Student: The target is a transglutaminase-like superfamily protein from Flavobacteriaceae.

Target sequence: MDKSYKFISPHPSLLSFKLLNFGITNYKDTLTFIQNLPYGRNSNRSDYSLVLKELKGTCSTKHAFLAELANQQNIPNIKLFVGVYNMCEENTPGIKAVLEKWQLPFLPEAYCYLKINSEILDITRISNHTISFENSLVFEKEIFPNQIGEYKVKLHQTYLKHWIVNHSIKYDFITLWKIRELCIQKLSEKQV

Starting minibinder: QPWYIRKDASPNELAFVIASELLDIPGVDVGLLTVDHFRELYRNIPREGARTQAELQKVVARVLKKNFGLDIPEDQPLDIVLVNR

Tutor: None of these binders has been made or assayed, so all structures and binding effects are predictions.

Student: What does Q1I+W3I+R6V do, at the binder's N-terminus and first strand?

Tutor: The modelled interface deteriorates, so the starting design remains the running best. Binder Trp3 lies against target Phe139, Lys141 and Leu155, while binder Gln1 makes a backbone hydrogen bond to Lys141 and contacts target Glu142 and Phe144. The isoleucines keep almost none of this, and Val6 loses Arg6's faint contacts. The pose shifts, breaking the backbone pairing of binder Tyr4 with target Glu140. Losing the broad tryptophan ring is a plausible cause, though that mutation is not isolated.

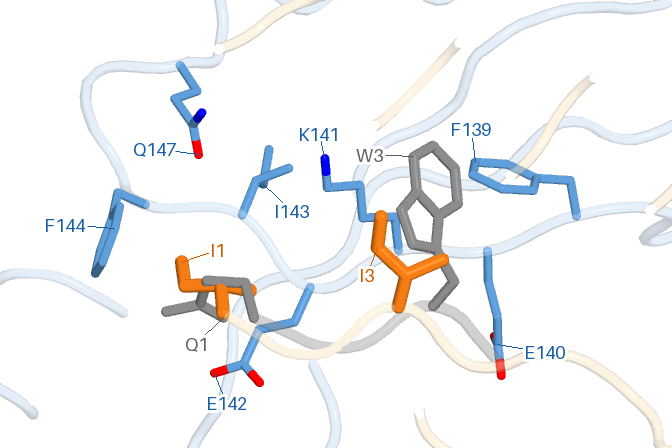
Q1I and W3I near target Phe139, Lys141, Glu142 and Phe144, with old side chains gray, new ones orange and target residues blue. Throughout, dashed lines are the polar contacts of just the one model drawn; the text goes by what most predictions agree on, which may be fewer bonds.

Student: And R85M, at the binder's C-terminus?

Tutor: It is about level by the score and is not kept. Binder Arg85 grazes target Glu134, whereas methionine rests against target Glu140, with no evident benefit.

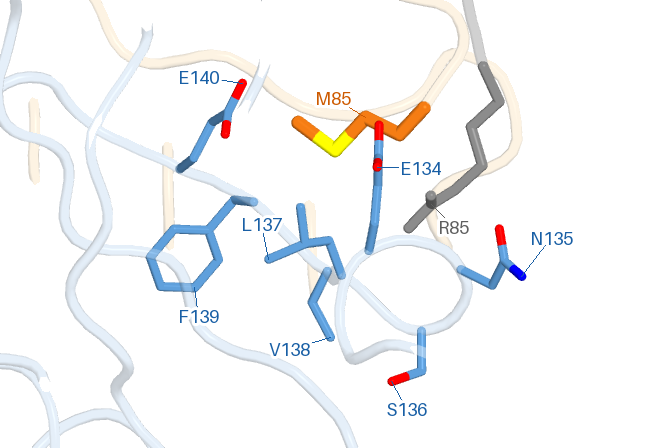
R85M beside the target stretch from Glu134 to Glu140.

Student: What about P2M, in the first strand?

Tutor: This mutant is expected to be a stronger binder and becomes the running best. Binder Pro2 only brushes the target, but Met2 forms a backbone-to-backbone hydrogen bond with target Glu142. Proline has no amide hydrogen to donate, so the gain probably comes from extending the strand pairing. Binder Gln1 also gains a hydrogen bond to target Gln147, while binder Val35 loses contact with target Val165.

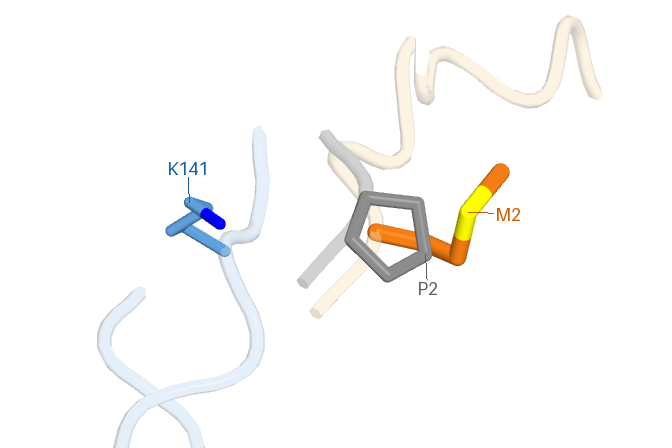
P2M beside target Lys141.

Student: How does Y4N+F16Y+R85K fare, spanning the strand, first helix and tail?

Tutor: It is inferior by the score and is dropped. Binder Asn4 keeps the backbone pairing with target Glu140 but loses Tyr4's contact with target Phe81. Binder Tyr16 retains most of Phe16's neighbours, yet hydrogen-bonds to the backbone of target Leu155 instead of packing against that residue. Binder Lys85 lacks the salt bridge that Arg85 makes to target Glu134 in the running best. Any of these could contribute.

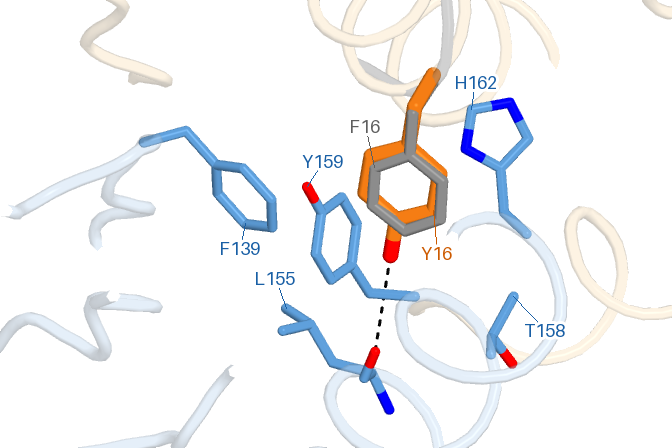
F16Y among target Phe139, Leu155, Thr158, Tyr159 and His162.

Student: What happens with F16R alone?

Tutor: It is expected to be a much weaker binder, and it cannot be placed reliably on the target. Binder Phe16 nestles among target Phe139, Leu155, Thr158, Tyr159 and His162. That largely aromatic and nonpolar pocket probably cannot compensate for burying a charge. Phe16 stays.

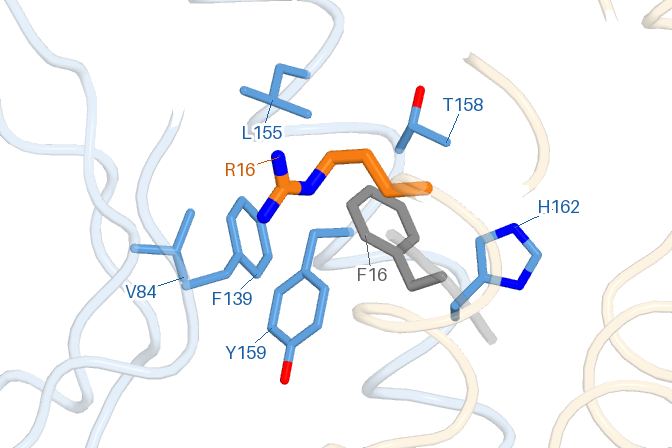
F16R laid onto the earlier design's pose, among target Phe139, Leu155, Thr158, Tyr159 and His162.

Student: And F38Y, in the second helix?

Tutor: The modelled interface is essentially unchanged, and the binder keeps Phe38. Either ring leans on target His162, so the hydroxyl seems to add little. Binder Arg85 loses both its salt bridge to target Glu134 and its proximity to the like-charged target Lys115.

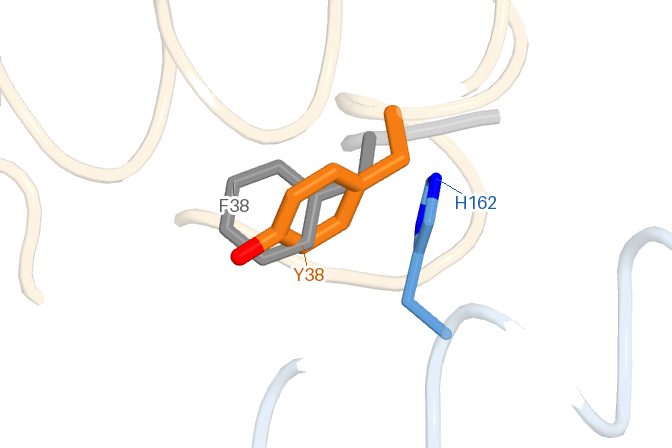
F38Y next to target His162.

Student: What does Q1N do?

Tutor: Predicted binding is about the same, so the running best stands. Binder Asn1 keeps the backbone hydrogen bond to target Lys141 and the contacts with target Glu142 and Phe144. It no longer reaches target Ile143 or Gln147, but bonds to the backbone of Glu142, perhaps an even trade.

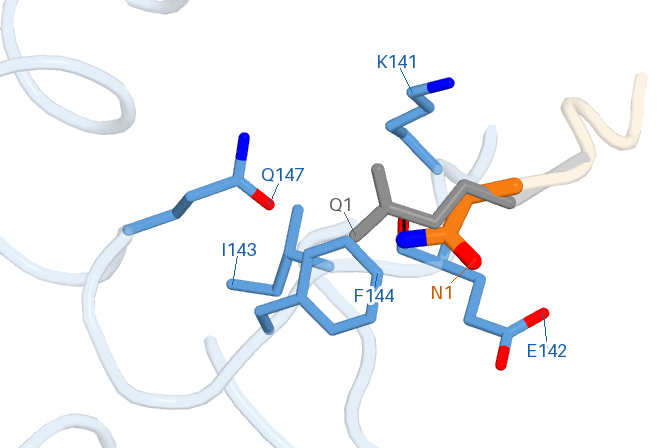
Q1N alongside target Lys141 to Phe144 and Gln147.

Student: How about Q1S+F16L+V35S, which involves the N-terminus and both helices?

Tutor: It is far inferior by the score and is discarded. No dependable pose emerges, so the new contacts are unknown. In the running best, binder Val35 has no lasting contact, whereas Gln1 and Phe16 both engage the target. Leucine may fill the Phe16 pocket less well than a flat ring, but the three effects cannot be separated.

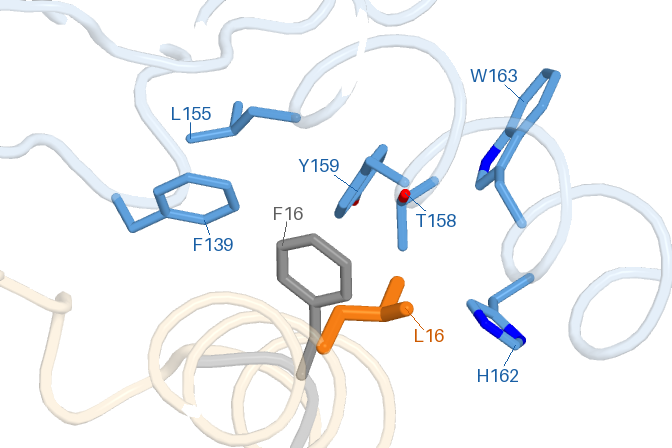
F16L with target Phe139, Leu155, Thr158, Tyr159, His162 and Trp163.

Student: What comes of Q1A+I25Q+V30A, all in binder loops?

Tutor: The modelled interface improves greatly, and all three mutations join P2M in the running best. Their own contacts do not explain it: binder Ala1 keeps only the contact with target Glu142, and binder positions 25 and 30 have no stable target contact before or after. Elsewhere, binder Asn12 gains a hydrogen bond to target Asn166, and binder Glu13 leaves target Val138 to pack against and hydrogen-bond with target Tyr159. Binder Arg85 loses its salt bridge. The first helix may be seated better, though no single mutation can take the credit.

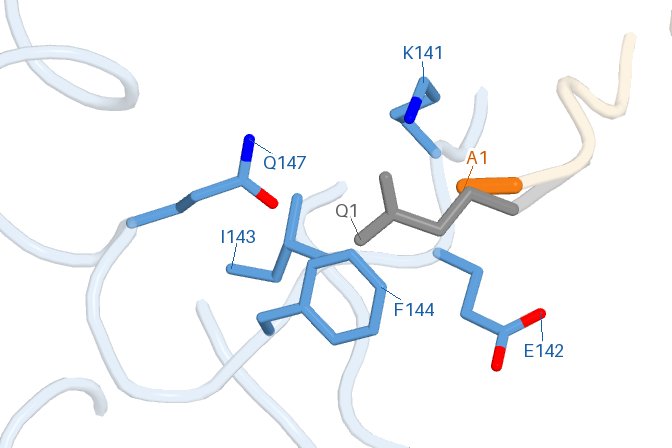
Q1A near target Lys141 to Phe144 and Gln147.

Student: And E13N+E21D+F38Y, across the two helices?

Tutor: A much weaker binder is expected, so none is kept. Binder Glu13 hydrogen-bonds to target Tyr159 and His162, which the shorter, neutral Asn13 only skims. Binder position 21 remains out of steady contact, and Tyr38 lacks Phe38's contact with target Val165. Binder Phe16 also loses target Leu155, and binder Val17 loses target Phe139. E13N is the likeliest cause, since F38Y alone is neutral, albeit in an earlier design.

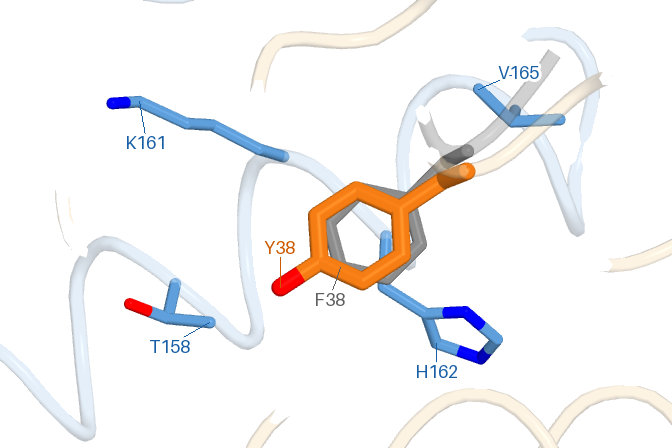
F38Y beside target Thr158, Lys161, His162 and Val165.

Student: What about E13Y+F16Y+E21Q, all in the first helix?

Tutor: The modelled interface deteriorates, leaving the running best in place. Binder Tyr13 packs broadly and bonds to the backbone of target Val138, but gives up the hydrogen bonds to target Tyr159 and His162. Binder Tyr16 again loses packing with target Leu155, while Gln21, like Glu21, has no lasting target partner. Despite some new contacts elsewhere, binder Met2 loses its pairing with target Glu142, and binder Val17 leaves target Phe139. The bulkier side chains may disturb the overall fit.

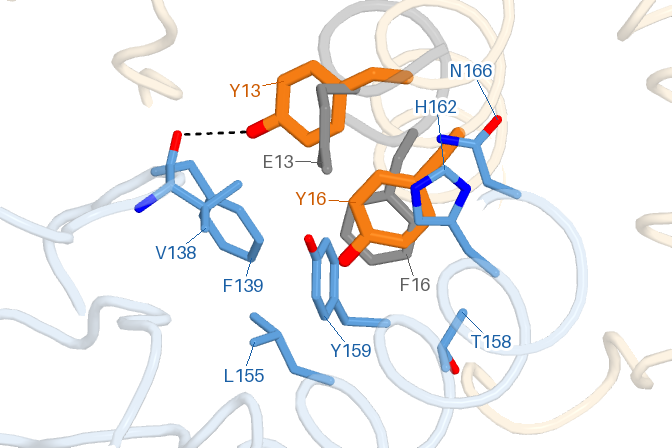
F16Y and E13Y among target Val138, Phe139, Leu155, Tyr159 and His162.

Student: How does N12S+V35M+R85M do, in the helices and tail?

Tutor: By the score it is inferior, and it is not carried forward. Binder Ser12 still hydrogen-bonds to target Asn166 but lacks Asn12's packing there. Binder Met35 adds target Ile164 to Val35's contacts with Lys161 and Val165, and the previously free binder position 85 now lies on target Leu137, Phe139 and Glu140. However, binder Glu13 loses its bonds to target Tyr159 and His162, which may outweigh the added packing.

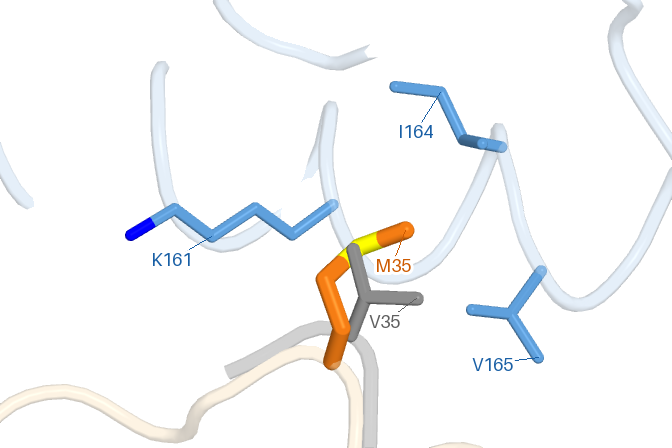
V35M with target Lys161, Ile164 and Val165.

Student: What does R39Y do, in the second helix?

Tutor: The modelled interface deteriorates sharply, so the binder retains Arg39. Arginine lies against target Val165, presumably through its long aliphatic stem, whereas tyrosine finds no stable contact. Binder Asn12 loses its bond to target Asn166, and binder Glu13 slips from target Tyr159 back to Val138. This one mutation seems to unsettle the neighbouring helix too.

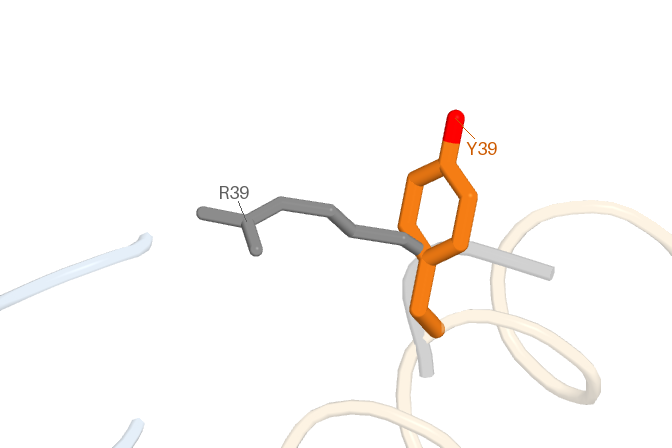
R39Y with the old binder laid onto the new pose, and no target residue near enough to draw.

Student: And R6V by itself, in the first strand?

Tutor: It is roughly tied by the score and is not adopted. Binder Arg6 only grazes target Asn135, Leu137 and Val138, and valine just Val138, so little seems at stake. Binder Val35 picks up target Ile164 without evident benefit. This hints that the cost of Q1I+W3I+R6V lies in its other mutations.

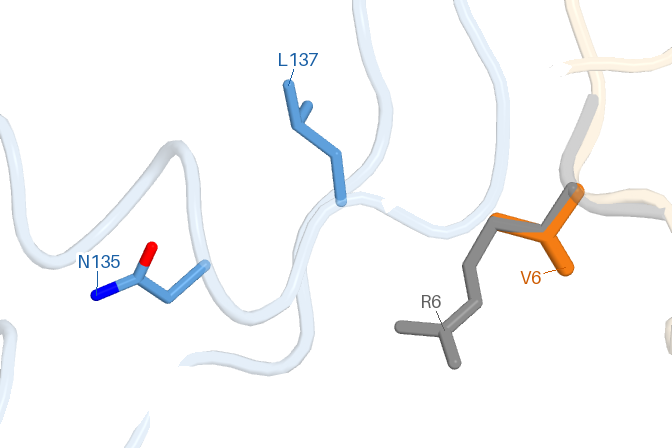
R6V near target Asn135 and Leu137.

Student: What about its neighbour, I5M?

Tutor: Expected binding hardly changes, and the binder keeps Ile5. Both side chains rest on target Phe139, which appears to accept either nonpolar shape.

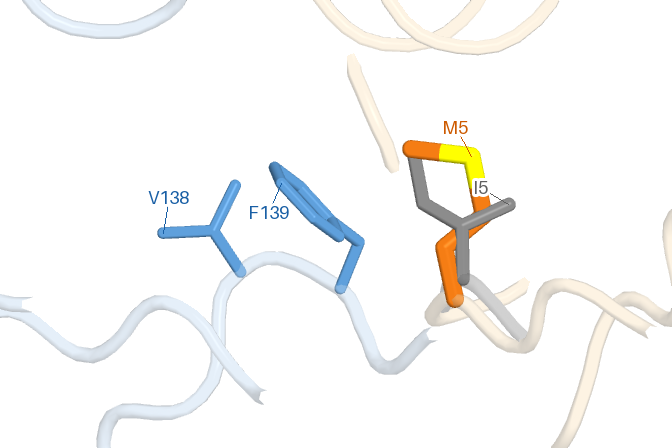
I5M beside target Val138 and Phe139.

Student: Which design is best overall?

Tutor: The one carrying Q1A+P2M+I25Q+V30A. It is expected to be a much stronger binder than the start, and its interface is predicted with confidence.

Final sequence: AMWYIRKDASPNELAFVIASELLDQPGVDAGLLTVDHFRELYRNIPREGARTQAELQKVVARVLKKNFGLDIPEDQPLDIVLVNR

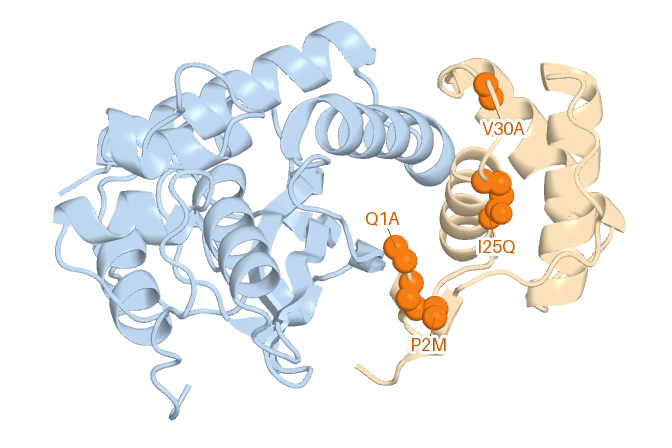
The whole final complex, with the target pale blue, the binder pale orange and side chains that differ from the start as orange spheres.

Student: So what does this target want from a binder?

Tutor: The predictions favor a binder strand whose positions 2 and 4 pair with the backbone of target Glu142 and Glu140, so proline is best avoided at 2. They favor a nonpolar cluster around target Phe139, built from binder Trp3, isoleucine or methionine at 5, Val17 and especially Phe16, with binder Tyr4 covering target Phe81.

Along the target helix, they favor hydrogen bonds from binder Glu13 to target Tyr159 and His162, and from binder Asn12 to target Asn166. An aromatic ring at binder position 38, together with Val35, Arg39 and Tyr42, covers the patch around target His162 and Val165. Binder Asp24 and Leu32 extend the interface to target Tyr151 and Lys154, while binder positions 1, 6 and 85 tolerate some change.

The predictions disfavor arginine at binder position 16 and tyrosine at 39. Less certainly, since those mutations come in groups, they also disfavor other replacements for Phe16, smaller residues at 3 and 4, and extra packing gained at the expense of Glu13's hydrogen bonds.